Designing a minibinder for a Pseudomonas DUF6531 protein

The target is a DUF6531 domain-containing protein from Pseudomonas.

Target sequence: MPGPFPIEWERIYHSRLAEYDQGSLGARWVTEFTTRIDIVGKGVLFHDFDGRSHAFELPKVGKALFNAIEDLLLVRSTDSELVICRGFVRKEYYLRVGDRYYLRKILLENDAGCMLHYEHRHDGRPVLSDIITFQGDAKNVLRHLGTLIDDHGHIKGLWEMR

Starting minibinder: PDDLQVDVEETPDGVNVYINYKGKNYEVRITYPDDDDGDDDDDMYLIDFTVDDDDLDDDDDLLFILLLALSLFLRLRR

Predicted structure:
Amino acid sequence: MPGPFPIEWERIYHSRLAEYDQGSLGARWVTEFTTRIDIVGKGVLFHDFDGRSHAFELPKVGKALFNAIEDLLLVRSTDSELVICRGFVRKEYYLRVGDRYYLRKILLENDAGCMLHYEHRHDGRPVLSDIITFQGDAKNVLRHLGTLIDDHGHIKGLWEMR
Amino acid sequence: PDDLQVDVEETPDGVNVYINYKGKNYEVRITYPDDDDGDDDDDMYLIDFTVDDDDLDDDDDLLFILLLALSLFLRLRR
């Protein structure tokens, strides 16, 4: 099944990715913002950016589950929020809309992280539109240009620095 | 000192961690997976936590407490 981006489109984006390091075009393919948590039955399925998925029971508010093999801590802080902690240096905040918890915020060490902004389509589905990345007081805005699913089923987003 | 106090108690099924942070008391219970059946490849550690003042609005402090408790638990397992 061809994705929304034909082969010619991918070659153009790869060329722009090289110029992104120079600051001229500011677009590149990234997987880090494609993670999400789906409600499946009585549990949840965390879809990681490497294409693997991890199952958890959906904990009650005020409880957490720790998978020591994968080093993943899942915390339910409110009825609508789940947090994935990867060791001590990365916290990923997910907000529930319907049957999916959508990535809302990533906090890293040293006052670094990002906030994800969604637009709601007419049917109420959130569509990722912009990401604000930050390092201390320095901020960048990344605009979502498109999505590609590669031959291995991995989801990649194309982002342009604004 | 006055901002953080920690006490750890081993139990038959896991670890209880008692933390006073910024004047609030937290209790974190970490339960070991059941290892009696012999094919324990997907078990999760259960973490239960409570705060004595019912003030759950500070998500950053809660995550710090959980991560601290988990760090202490992982040290005890080594």

Every structure and binding outcome here comes from computed models of the complex, not from measurement.

Does Y45R+L67A impair binding of the starting design, our first parent? Yes, predicted binding is severely impaired. In the parent, strand residue Y45 pairs backbones with target F66 and lies against F66 and A68, while helix residue L67 rests on target L73 and F88. The mutant has no reliable docked position. Adding charge and removing hydrophobic bulk could each be responsible.

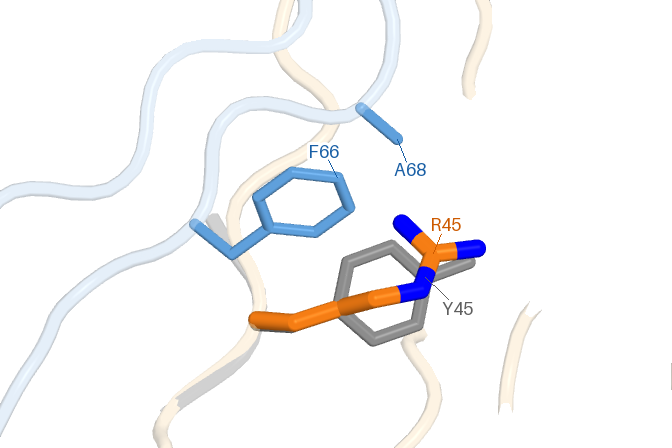
Y45R beside target F66 and A68, with the old side chain gray, the new one orange and target residues blue. These views use one predicted model apiece and draw its polar contacts as dashes; some don't hold up in repeat predictions, and the text doesn't count them.

What is the expected effect of I47G? It should diminish binding. I47 touches target A64 and hydrogen-bonds to its backbone, whereas glycine holds no steady contact. Binder Y45 picks up target L65 but loses its pairing with F66, and binder M44 leaves target F56. Flexible glycine probably loosens the whole strand.

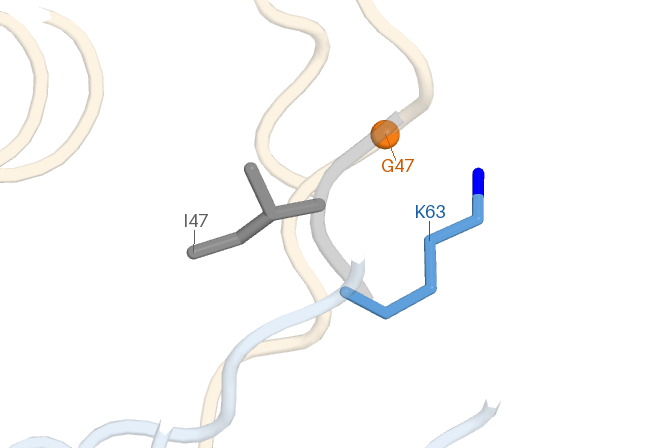
I47G near target K63, with the old binder laid onto the new pose.

Does D48A+L67I outperform the parent? No, they are predicted to perform alike, so the parent stays. Alanine still touches target K63 but gives up the salt bridge, which seems dispensable here. Isoleucine keeps target F88 and trades L73 for C85 and G87, so the helix retains a hydrophobic contact.

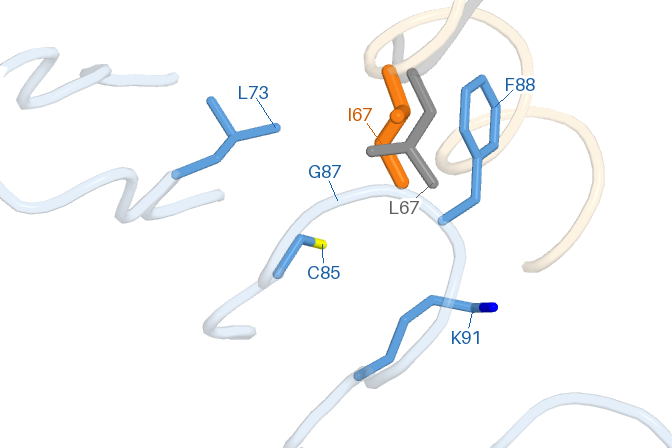
L67I among target L73, C85, G87, F88 and K91.

Would S71V hurt how the binder sticks? No, it likely has no real effect. Serine only grazes target F88 and valine sits against the ring, but the extra contact brings no predicted gain and is not kept.

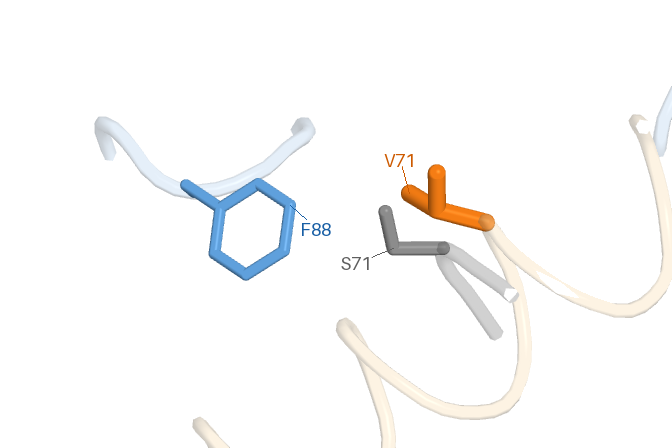
S71V next to target F88.

Is binding up, down or flat after L66N+S71H? Sharply down, in the prediction. The parent's L66 covers target V75 and its S71 skims target F88, while the mutant cannot be placed with confidence. Polar asparagine is a poor match for valine, though the bulkier histidine may also contribute.

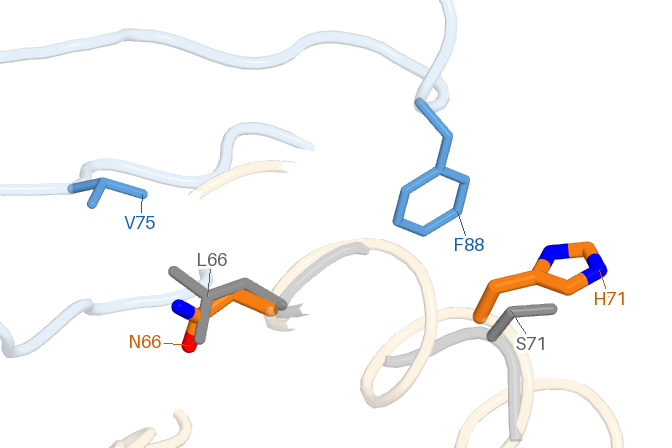
L66N+S71H with target V75 and F88.

Does D43N+L70I impair binding? No, it is predicted to improve it, and this mutant becomes the parent. D43 had no lasting contact, but N43 forms a backbone hydrogen bond with target A68 and leans on I69, extending the pairing into a loop. On the helix, I70 keeps target F66 and adds L73. Either mutation, or both, could supply the gain.

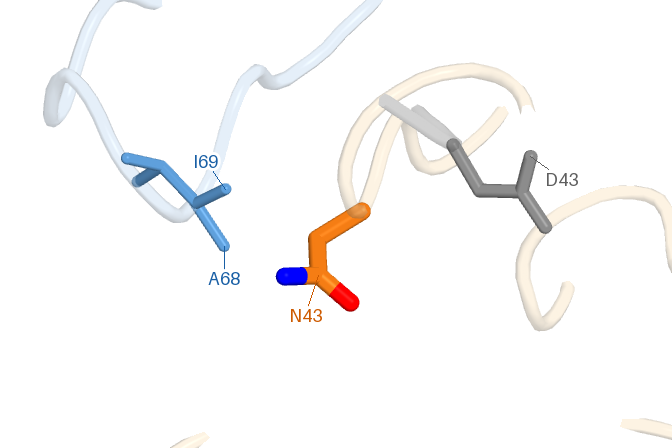
D43N alongside target A68 and I69.

What should we expect from Y45L+I47V+L67M+I70M? Much weaker predicted binding. The backbone pairing survives and M70 keeps the same partners, but L45 loses target A68. M67 holds target C85 and F88 while dropping L73 and G87, and binder S71 slips off F88. A new salt bridge from binder D60 to target K91 does not compensate. Hydrophobic character alone seems insufficient, and shape probably matters too.

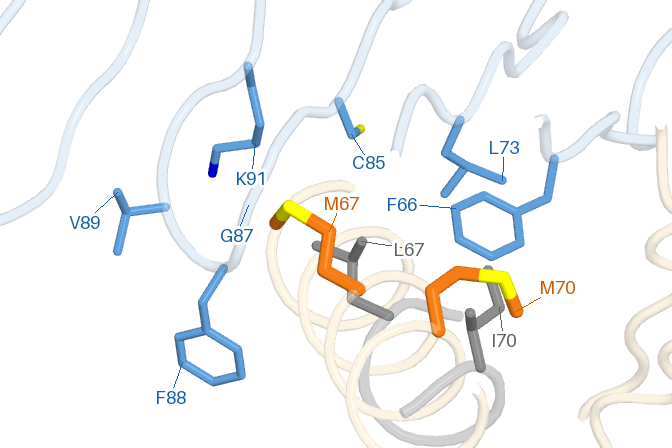
L67M+I70M near target F66, L73, C85, G87 and F88.

Does V8P+D42K+L46D+S71A beat the parent? No, the two are modelled as about equal, and the parent stands. P8 and K42 have no steady target contact, and D42 had only brushed target I69. Position 46 grazes target A64 and L65 as either residue, and A71 touches target F88 as serine did. Binder M44 loses target L65 at no evident cost.

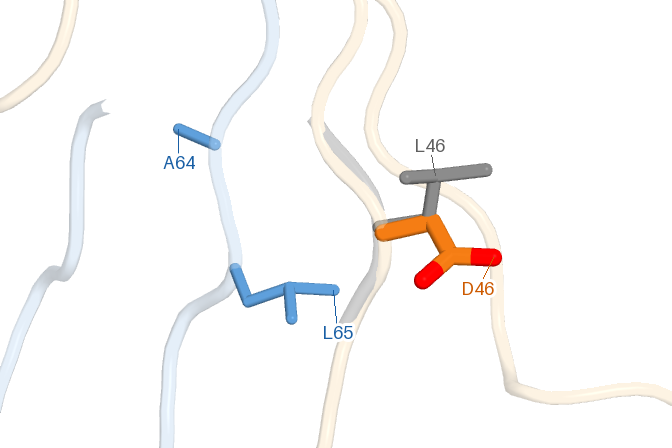
L46D beside target A64 and L65.

Would D59L hurt binding? No, it should help, and it is carried into a new parent. D59 placed a negative charge near target E81. Leucine removes that pairing and settles against target S77 and Y93, while binder L63 gains target V83. This lone mutation earns the credit, probably through both relieved repulsion and added packing.

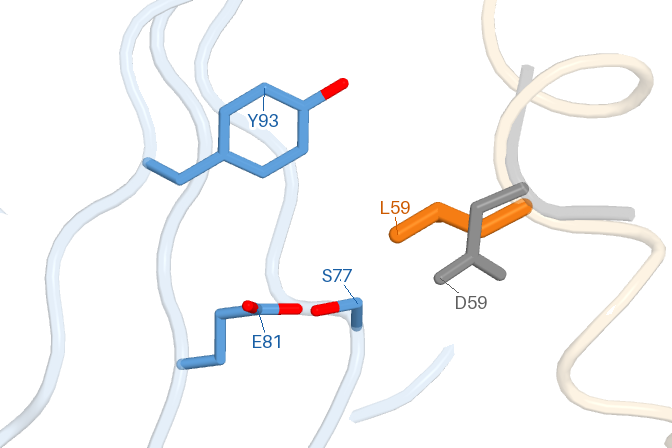
D59L with target S77, E81 and Y93.

Up, down or flat after P33K+F49W+D60E+F64Y? Predicted binding is up, making this the parent. K33 reaches target E57 and L65, which proline did not, and forms a salt bridge with E57. W49 keeps target G62 and K63 and spreads onto A64. Where D60 only skimmed target Y93, the longer E60 hydrogen-bonds to it and forms a salt bridge with K91. Y64 stays on target F88.

Elsewhere, binder I47 gains target F66, while binder N43 loses a hydrogen bond to target N67 and binder L63 leaves target V83. Complementary charges and a larger ring plausibly help, but their shares cannot be separated.

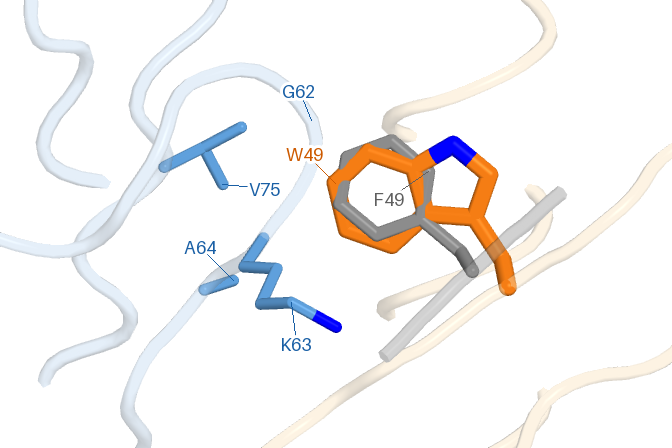
F49W near target G62, K63, A64 and V75.

Does T31A+L46D weaken binding? No, predicted binding is left intact, and the parent is unchanged. Position 31 makes no steady target contact either way. L46 lies against target L65, whereas aspartate only brushes A64 and L65, so this leucine appears to contribute little.

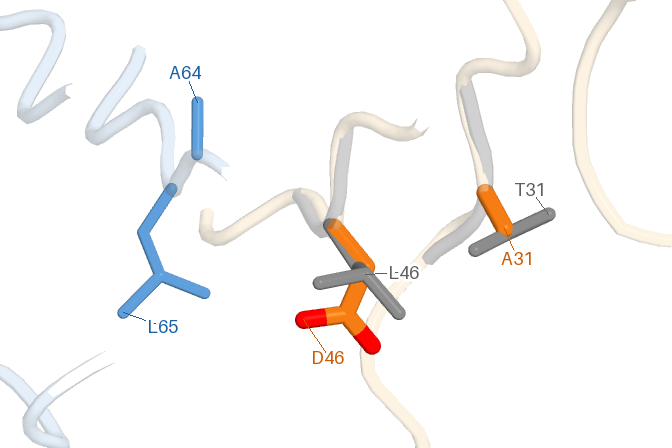
L46D+T31A, with target A64 and L65.

What is the likely effect of D42N+Y45F+L66K+L67M? Binding is expected to fall steeply. F45 preserves the tyrosine's contacts, and N42 loses only a faint touch on target I69. K66, however, abandons target V75 for A64, M67 again drops target L73 and G87, and binder W49 loses target A64. The helix mutations are the likelier causes, since they disturb a hydrophobic patch, but neither is tested alone.

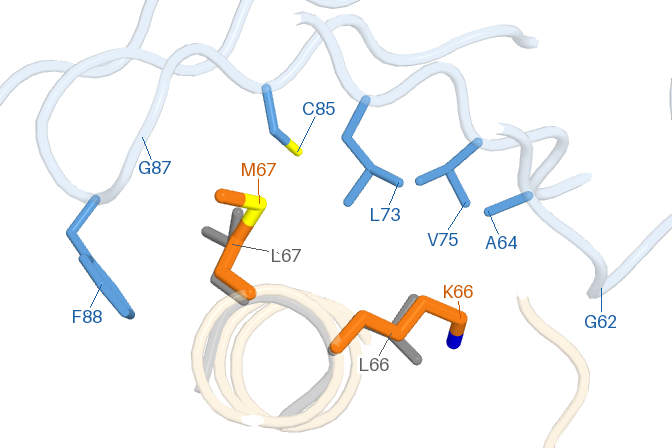
L66K+L67M near target A64, L73, V75, C85, G87 and F88.

Does Y45E+L63K outperform the parent? No, it is predicted to do far worse, with no dependable binding pose. The parent's Y45 lies on target F66 and A68, and its L63 nestles among target V75, C85, K91 and Y93. Both mutations put charge on largely nonpolar surfaces, and the lysine may also be repelled by K91.

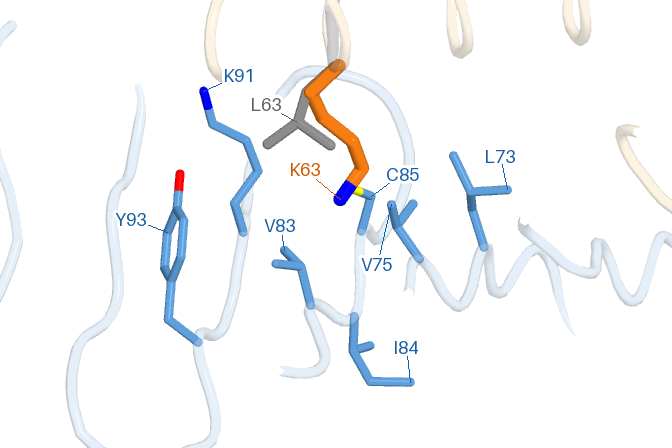
L63K among target V75, C85, K91 and Y93, with the mutant laid onto the parent's pose.

Would I47V hurt? No, it likely makes little difference, and the parent stays. Valine keeps the backbone bond and packing with target A64, although it misses F66 and binder W49 loses A64. Unlike glycine, valine is branched and favors strands, which may be what this position needs.

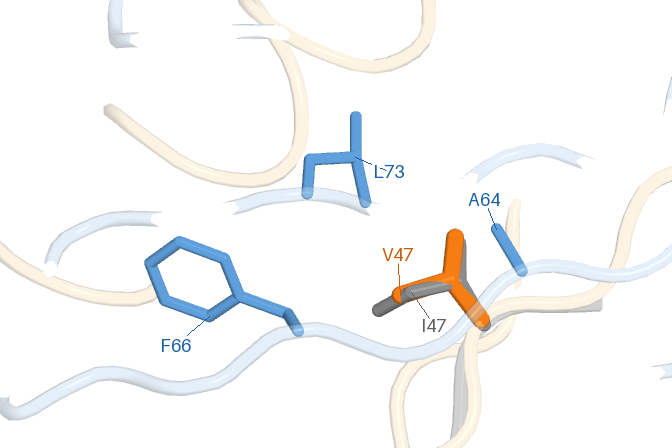
I47V with target A64, F66 and L73.

Up, down or flat after L68V? Flat, by prediction, so it is not adopted. Leucine hardly reaches target F88 and valine makes firmer contact. As with S71V, more contact with this ring brings no apparent reward.

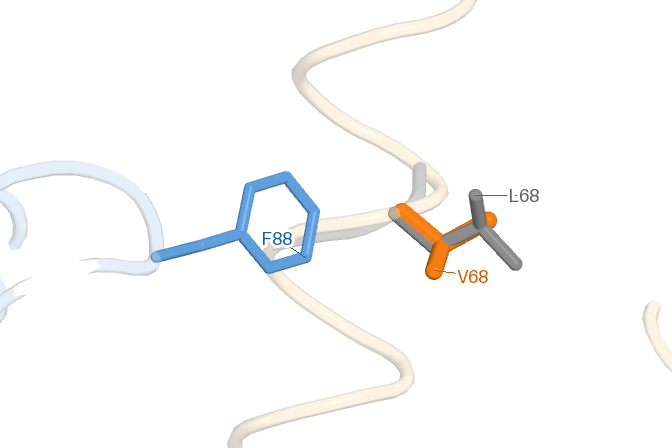
L68V next to target F88.

Does K24L+D42E+I47V+S71N impair binding? No, modelled binding holds level and the parent remains. L24 and E42 have no steady target partner, V47 again keeps target A64 without F66, and N71 touches target F88. Position 71 evidently accepts a modest polar side chain as well as a nonpolar one.

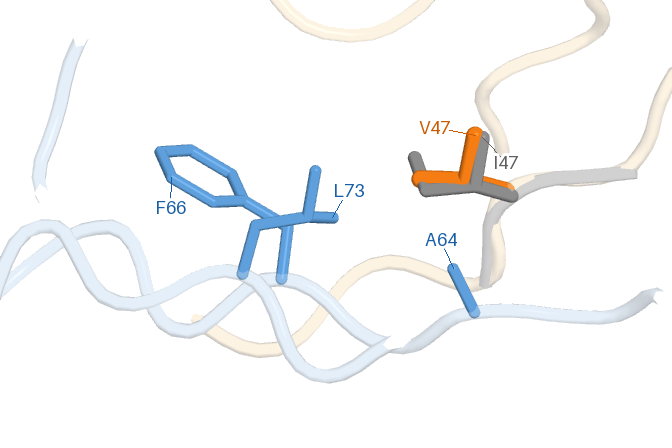
I47V near target A64, F66 and L73.

What is the expected effect of T31S+K33Y+I47V+L68V? Essentially none, so the parent is retained. Y33 replaces the salt bridge to target E57 with a hydrogen bond and still lies against E57 and L65, suggesting that positive charge is optional here. S31 has no steady contact, V68 meets target F88, and V47 repeats its earlier behavior, with binder W49 again losing target A64.

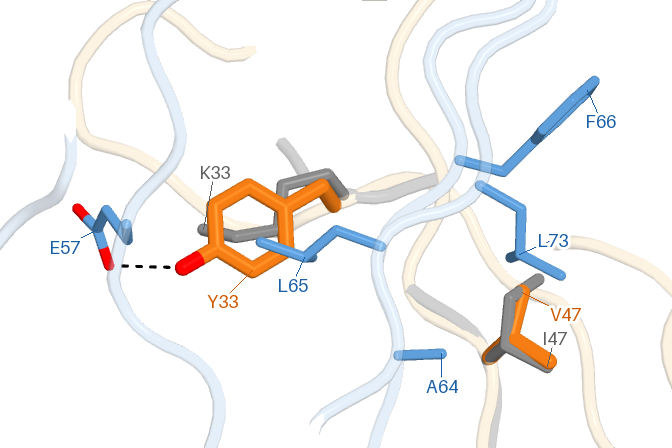
I47V+K33Y with target E57, A64, L65, F66 and L73.

The best design overall combines D43N+L70I, D59L and P33K+F49W+D60E+F64Y. It is predicted to bind far better than the start, with a confidently modelled interface.

Final minibinder: PDDLQVDVEETPDGVNVYINYKGKNYEVRITYKDDDDGDDDDNMYLIDWTVDDDDLDDLEDLLYILLLAISLFLRLRR

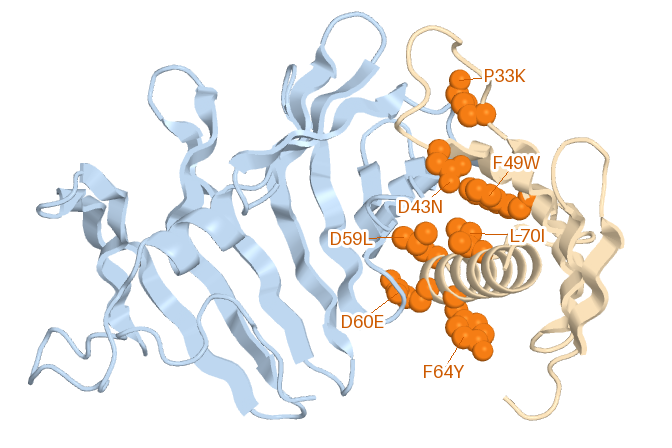
The final complex, with the target pale blue, the binder pale orange and side chains that differ from the start as orange spheres.

The predictions favor a binder that grips this target with both a strand and a helix. Binder N43, Y45 and I47 pair with the backbones of target A68, F66 and A64, flanked by binder M44 on target F56 and N67 and binder W49 on target G62 to A64. An aromatic ring at 45 and isoleucine or valine at 47 are the safest choices. On the helix, the models favor leucine at 59, 63 and 66, leucine or isoleucine at 67, and isoleucine at 70, covering the target surface around L73, V75, C85, F88 and Y93.

Around that core, the best design offers lysine at 33 to target E57, where tyrosine also seems to serve, and glutamate at 60 to target K91 and Y93. Binder positions 42, 46, 48, 68 and 71 look forgiving. The predictions argue against glycine at 47 and against aspartate at 59, close to target E81. Charge at 45 or 63, polar residues at 66, and alanine or methionine at 67 also look risky, though each appears only in combination with other mutations.